# Mutating a helical minibinder against leucine-responsive regulatory protein

This site on the leucine-responsive regulatory protein of Pseudomonadota mixes greasy and charged side chains across helix, strand and loop. A binder must cover nonpolar surface while accommodating nearby charges, which are costly to remove from water.

Target sequence: MMKLDAWDKKILTLLQRNNRLSQREIADRISLSPSAVNRRIAALEDAGVIKGSVSLVDASKVGRPITIMVQVTIENERLDLLEEDKQRFVNCPQVQQVYYVTGDFDFLLVINVRDMAEYDALTRELFFASGNIKSFRTIVSMQNAKQEMTVIIE

Starting binder, 77 residues: SEEERRLARREGQLIDIIARAKKEVAYLEKKQREVAGTGNEAKKKIIKVELGIARKYLAHNQEELKEVRKKLKRVRQ

Predicted complex (target, then binder):
Amino acid sequence: MMKLDAWDKKILTLLQRNNRLSQREIADRISLSPSAVNRRIAALEDAGVIKGSVSLVDASKVGRPITIMVQVTIENERLDLLEEDKQRFVNCPQVQQVYYVTGDFDFLLVINVRDMAEYDALTRELFFASGNIKSFRTIVSMQNAKQEMTVIIE
Amino acid sequence: SEEERRLARREGQLIDIIARAKKEVAYLEKKQREVAGTGNEAKKKIIKVELGIARKYLAHNQEELKEVRKKLKRVRQ
Repeated sequence: MMKLDAWDKKILTLLQRNNRLSQREIADRISLSPSAVNRRIAALEDAGVIKGSVSLVDASKVGRPITIMVQVTIENERLDLLEEDKQRFVNCPQVQQVYYVTGDFDFLLVINVRDMAEYDALTRELFFASGNIKSFRTIVSMQNAKQEMTVIIE
Repeated sequence: SEEERRLARREGQLIDIIARAKKEVAYLEKKQREVAGTGNEAKKKIIKVELGIARKYLAHNQEELKEVRKKLKRVRQ
């Protein structure tokens, strides 16, 4: 595991807030040379600390305003059947997040859809056709009070 | 036979799935009654769709159980 120093943490904090900052802008803010900032960013990328860079899109402004969480219980946790279910969920474009979880169900899905009719149709593809789904429970978000991709860096 | 044992295991699974699906329908029916006394029209609409999905899932598995039982009769003849 790569050890992060105070400068690495400052770089990560800045980049999580605005990935369009140039190496010069970062350097000015944290009192390093632009070349030192560049080397540190490359090392963070090489180590996998920075996994990639993407734009964050507001789903409601691109026609998918409904966020749904689904609690899924599977019948058989055999590794091959588990992997089949997981891949079906992962490969579904409307499914934004898939978690294999502890607790009294097995997967938590986060889904973005246009409307409940799309979700209705989607449940048939995701849950009805599989012989390994024991049950699922739909939880519709009434308000996305906080929905962030960033992590605290201390 | 192998086929008979496979179908019998599936029958047992479907009986359990149906029991769980019935509980989910009952749960959502209770939620629907609770929201009926409120003015929250958005929540009423969502619960109606959720209940529809739960009923369809129950019906789907009941049909699957019927098919498994038909196959068991043929194999056991």

All structures and outcomes here are model predictions, with no experiment behind them.

The binder's first helix lies along the target's Glu75, Lys134 and Arg137, and its second crosses Met116, Phe128, Phe136 and Val140. Each variant is built on and compared with the running best, initially the starting design.

## 1. Position 42

The mutation is methionine in place of Ala42, a second-helix residue that only grazes the target's Met142. The prediction is essentially unchanged, and alanine stays. Met42 settles against Met142, while binder Arg10 loses its hydrogen bond to the target's Gly131 backbone.

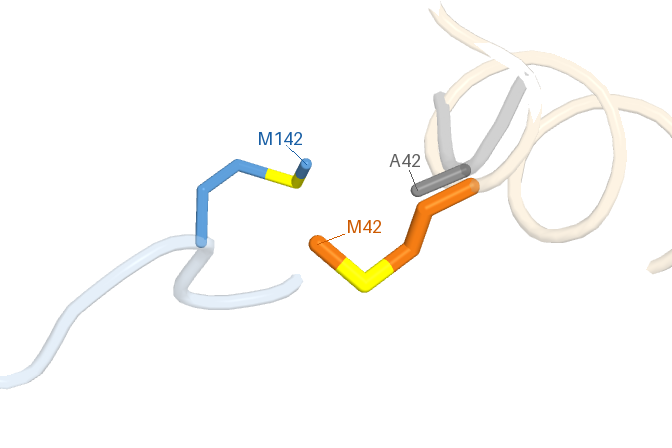
Methionine (orange) in place of Ala42 (gray), with target Met142 (blue). Throughout, dashed lines are the polar contacts of just the one model drawn; the text counts only contacts that most of the models share.

## 2. Position 42

This variant has leucine in place of Ala42, again beside target Met142. The calculation has no clear preference, so the mutation is dropped. Leucine also rests on Met142, which suggests that covering this peripheral spot is worth little.

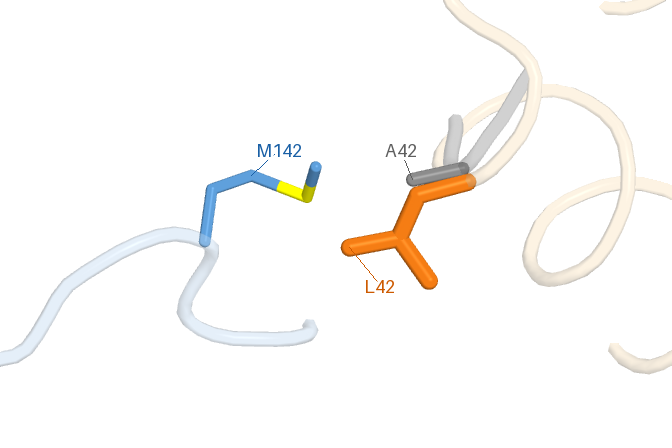
Leucine in place of Ala42, beside target Met142.

## 3. Positions 42 and 57

Glycine in place of Ala42, near target Met142, accompanies asparagine in place of Tyr57, which meets target Phe128 and Phe136 from the second helix and hydrogen-bonds to the Ile133 backbone. The pair is strongly disfavored by the calculation and discarded. No reliable binding arrangement emerges. Lost aromatic packing or a helix loosened by glycine could be responsible.

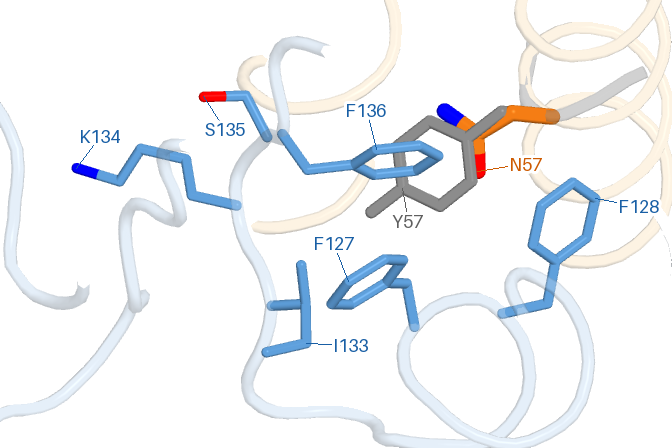
Asparagine in place of Tyr57, overlaid on the earlier pose, with target Phe128, Ile133 and Phe136.

## 4. Positions 17 and 53

The mutations are glycine in place of Ile17, which touches target Lys134 from the first helix, and proline in place of Ile53, seated among target Tyr119, Asp120, Thr123 and Phe136. By the model, this variant is far less likely to bind, and neither is kept. Its placement becomes uncertain. Both mutations remove packing surface and tend to destabilize helices, so either may be at fault.

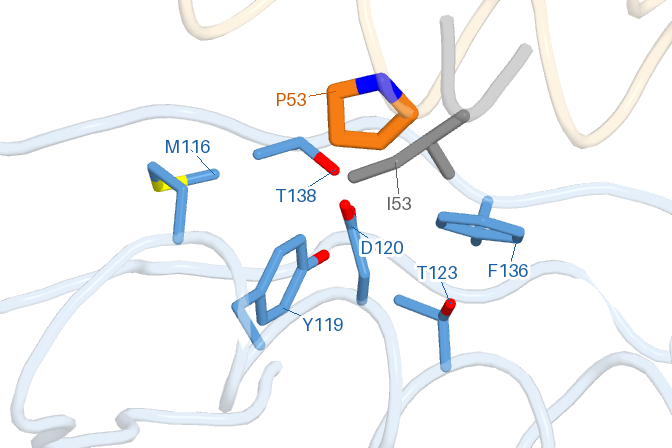
Proline in place of Ile53, with target Tyr119, Asp120, Thr123 and Phe136.

## 5. Position 57

Phenylalanine in place of Tyr57 removes the hydroxyl that bonds to the target's Ile133 backbone, leaving the ring that meets Phe128 and Phe136. It comes out ahead in the prediction and becomes the running best. The ring keeps both aromatic partners. Perhaps the hydrogen bond does little more than repay the cost of stripping water from the hydroxyl.

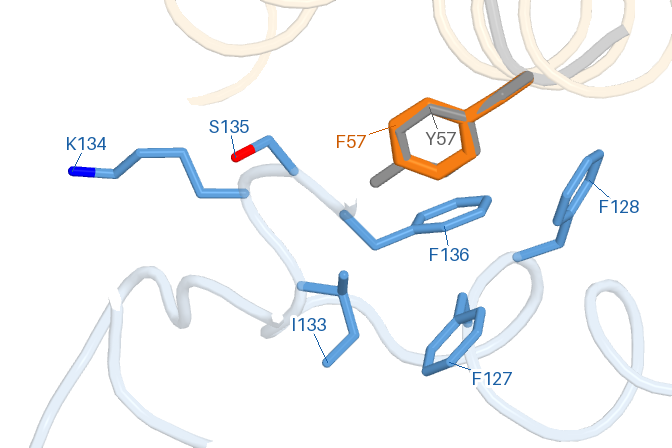
Phenylalanine in place of Tyr57, with target Phe128, Ile133 and Phe136.

## 6. Positions 10 and 46

Here lysine in place of Arg10 joins threonine in place of Ile46. The arginine bonds to the target's Gly131 backbone, and the isoleucine covers Val140 and Met142. The result is a predicted loss, so both original residues remain. Lys10 finds no lasting partner, and Thr46 keeps only Val140, which binder Glu50 now also touches. Either the missing bond or the thinner packing could matter.

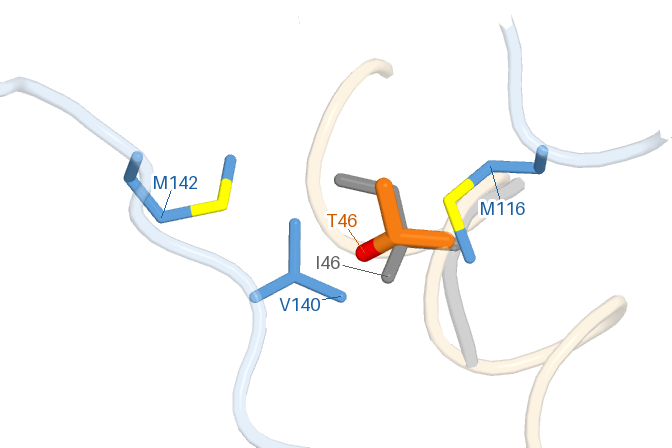
Threonine in place of Ile46, with target Met116, Val140 and Met142.

## 7. Position 50

The second helix takes leucine in place of Glu50, which lies against target Thr138. This is predicted to strengthen binding greatly, and Leu50 joins Phe57 in the running best. Leucine reaches Val140 as well as Thr138, while binder Ile46 gains target Met116 and binder Arg20 gains target Ser135. A hydrocarbon probably suits this largely nonpolar patch better than an unpaired carboxylate.

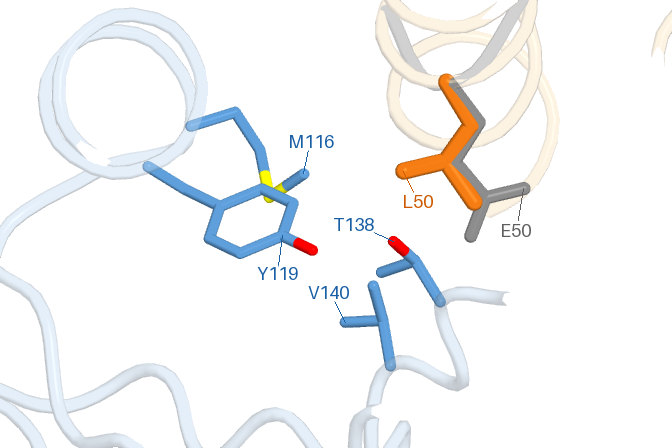
Leucine in place of Glu50, with target Met116, Tyr119, Thr138 and Val140.

## 8. Position 57

Methionine in place of Phe57 offers a flexible chain where a ring meets target Phe128 and Phe136. The predicted loss is large, and phenylalanine stays. Methionine touches the same residues, but binder His60 loses its hydrogen bond to the Phe128 backbone. A flat, rigid ring appears to supply a fit that greasiness alone cannot.

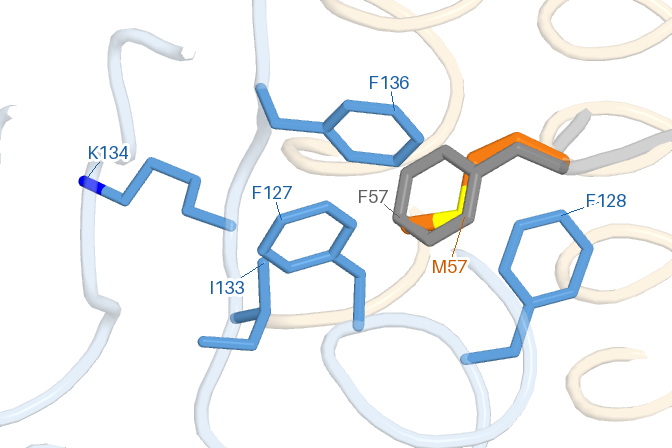
Methionine in place of Phe57, with target Phe128 and Phe136.

## 9. Position 56

This variant carries arginine in place of Lys56, which forms a salt bridge with target Asp120, leans on Phe128 and sits near positively charged Arg124. The prediction holds level, so lysine remains. Arginine reproduces these contacts, suggesting that either cation serves.

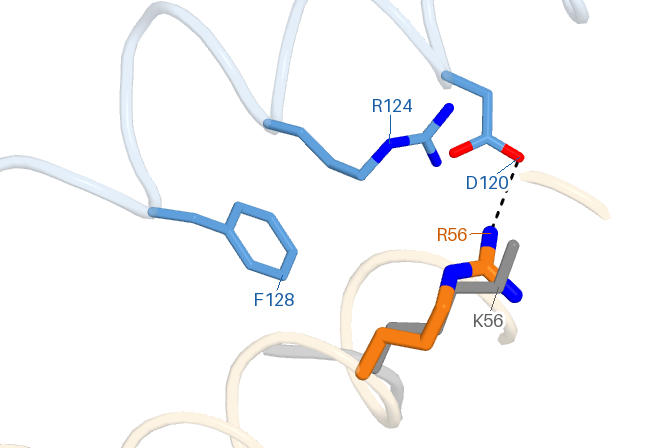
Arginine in place of Lys56, with target Asp120, Arg124 and Phe128.

## 10. Position 24

The first helix receives phenylalanine in place of Glu24, the salt-bridge partner of target Arg137. The calculation strongly disfavors it, and it is set aside. The model cannot place this binder with confidence. A ring can stack on arginine, but here that seems no substitute for an opposite charge.

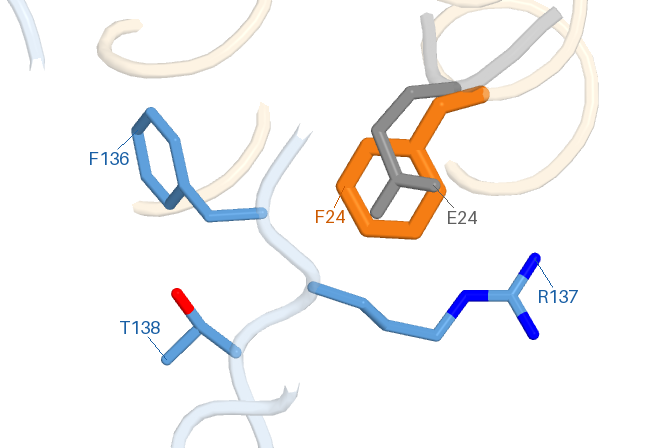
Phenylalanine in place of Glu24, with target Phe136, Arg137 and Thr138.

## 11. Position 13

Threonine in place of Gln13 shortens a first-helix side chain resting on target Glu75. Predicted binding is about the same, and glutamine is retained. Threonine hardly reaches Glu75, so this contact probably contributes little.

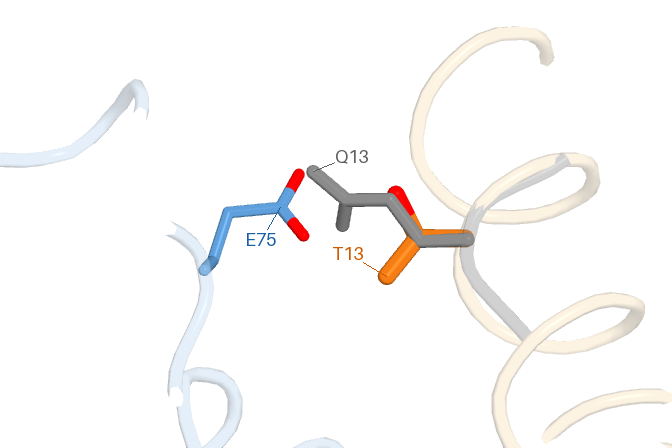
Threonine in place of Gln13, beside target Glu75.

## 12. Positions 17 and 60

Tyrosine in place of Ile17 comes with phenylalanine in place of His60. The isoleucine touches target Lys134, while the histidine lies on Phe128 and bonds to its backbone. The pair is favored by the calculation, and both enter the running best. Tyr17 keeps Lys134, contacts Glu75, and hydrogen-bonds to Glu75 and the Gly131 backbone. Phe60 gives up the histidine's bond but covers Phe128 and Ala129. The gain may come from new polar bonds, broader nonpolar contact or both.

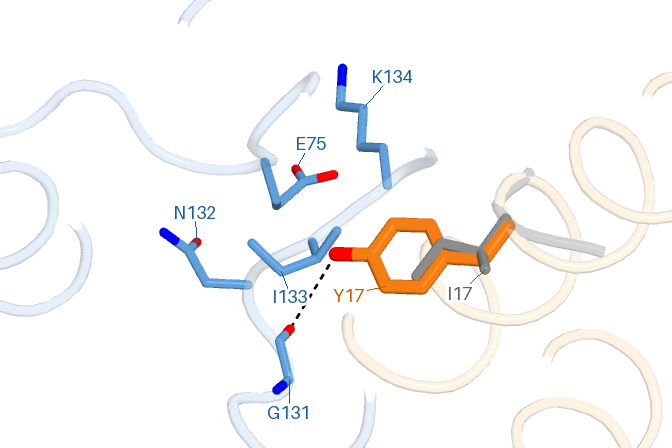
Tyrosine in place of Ile17, with target Glu75, Gly131 and Lys134.

## 13. Position 24

Arginine in place of Glu24 reverses the charge paired with target Arg137. The variant comes out behind in the prediction and is dropped. Arg24 still touches Arg137, but binder Tyr27 no longer does, and Tyr17 loses its bond to target Gly131. Trading attraction for repulsion plausibly shifts the first helix.

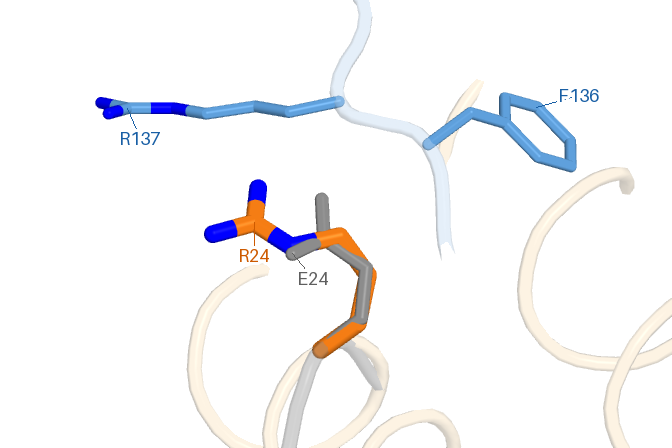
Arginine in place of Glu24, with target Phe136 and Arg137.

## 14. Position 24

Threonine in place of Glu24 puts a short, neutral residue opposite target Arg137. This is predicted to weaken binding, so glutamate stays. Thr24 makes no consistent contact, and binder Tyr27 again parts from Arg137. With aromatic, positive and small polar replacements all behind, the salt bridge itself seems to matter.

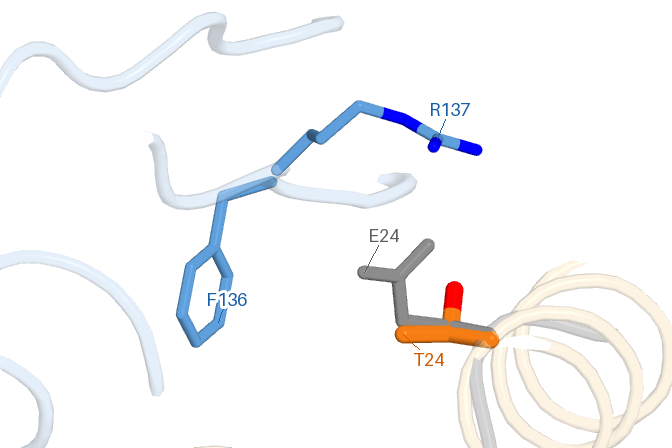
Threonine in place of Glu24, with target Phe136 and Arg137.

## 15. Position 57

Tyrosine in place of Phe57 restores the hydroxyl on the ring facing target Phe128 and Phe136. The prediction is roughly a tie, and Phe57 carries forward. The bond to the target's Ile133 backbone returns, while binder Phe60 loses target Ala129. Phenylalanine's earlier advantage may depend on the surrounding residues, though the contacts do not settle why.

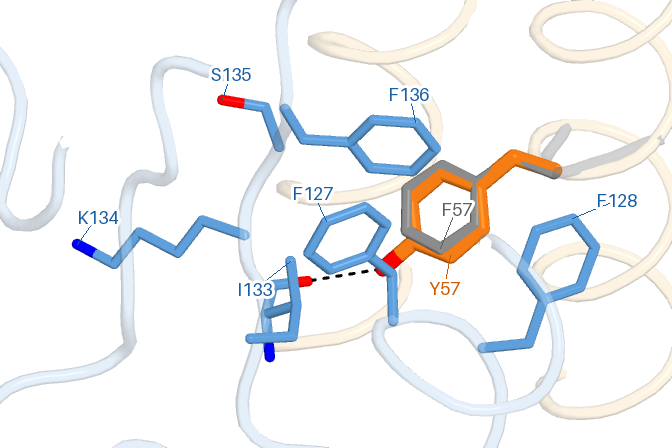
Tyrosine in place of Phe57, with target Phe128, Ile133 and Phe136.

## 16. Position 57

Asparagine in place of Phe57 presents a small amide to the ring's partners, target Phe128 and Phe136. By the model, binding is much less likely, and the mutation is rejected. No dependable pose is found. Asparagine is thus damaging even without the glycine of variant 3, probably because it leaves the aromatic patch uncovered.

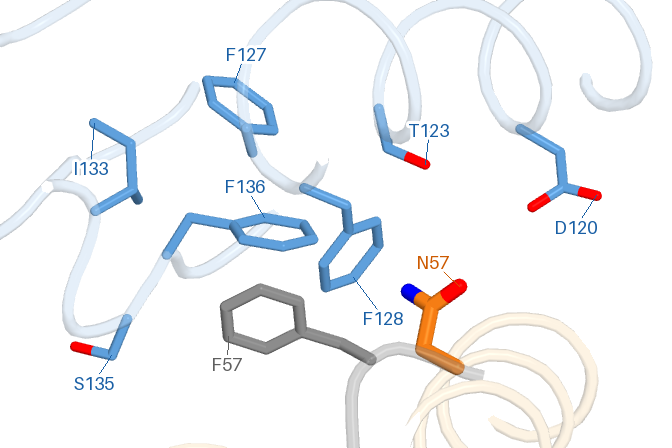
Asparagine in place of Phe57, with target Phe127, Phe128 and Phe136.

## 17. Positions 16 and 46

Glutamate in place of Asp16, near the like-charged target Glu75, is combined with methionine in place of Ile46, which covers target Met116, Val140 and Met142. The calculation disfavors the pair, and neither is adopted. Glu16 remains near Glu75 but gains a salt bridge to Lys134, and Met46 keeps the isoleucine's partners. Binder Arg20 adds a hydrogen bond to target Ser135, and binder Lys43 reaches Met142. These added contacts do not explain the loss.

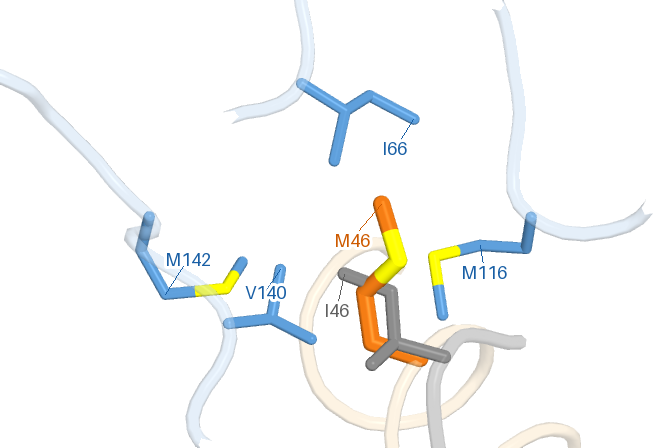
Methionine in place of Ile46, with target Ile66, Met116, Val140 and Met142.

## What this target wants from a binder

The overall best is variant 12, carrying Tyr17, Leu50, Phe57 and Phe60. It comes out far ahead of the start in the prediction, with a confidently modelled interface.

Final sequence: SEEERRLARREGQLIDYIARAKKEVAYLEKKQREVAGTGNEAKKKIIKVLLGIARKFLAFNQEELKEVRKKLKRVRQ

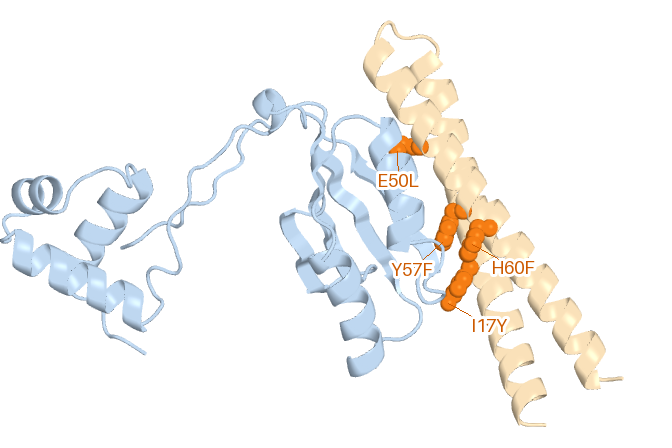
The final complex, with the target pale blue, the binder pale orange and side chains that differ from the start as orange spheres.

The predictions favor a nonpolar face on the binder's second helix. The clearest preferences are leucine at 50, against target Thr138 and Val140, and an aromatic ring at 57, against Phe128 and Phe136, with the hydroxyl optional. Binder Ile46, Val49 and Ile53 complete this face, although none is tested alone. At its edge, either lysine or arginine at 56 pairs with target Asp120.

On the first helix, the predictions favor glutamate at 24, opposite target Arg137. Tyrosine at 17, bonding to the target's loops, is favored together with phenylalanine at 60 on the second helix, and their separate contributions are unknown. Extra bulk at 42 and a shorter residue at 13 make little computed difference.

By the model, a design should avoid an unpaired acid at 50, a nonaromatic residue at 57 and loss of the negative charge at 24. Glycine and proline within the helices also look risky, although they appear only in paired mutations.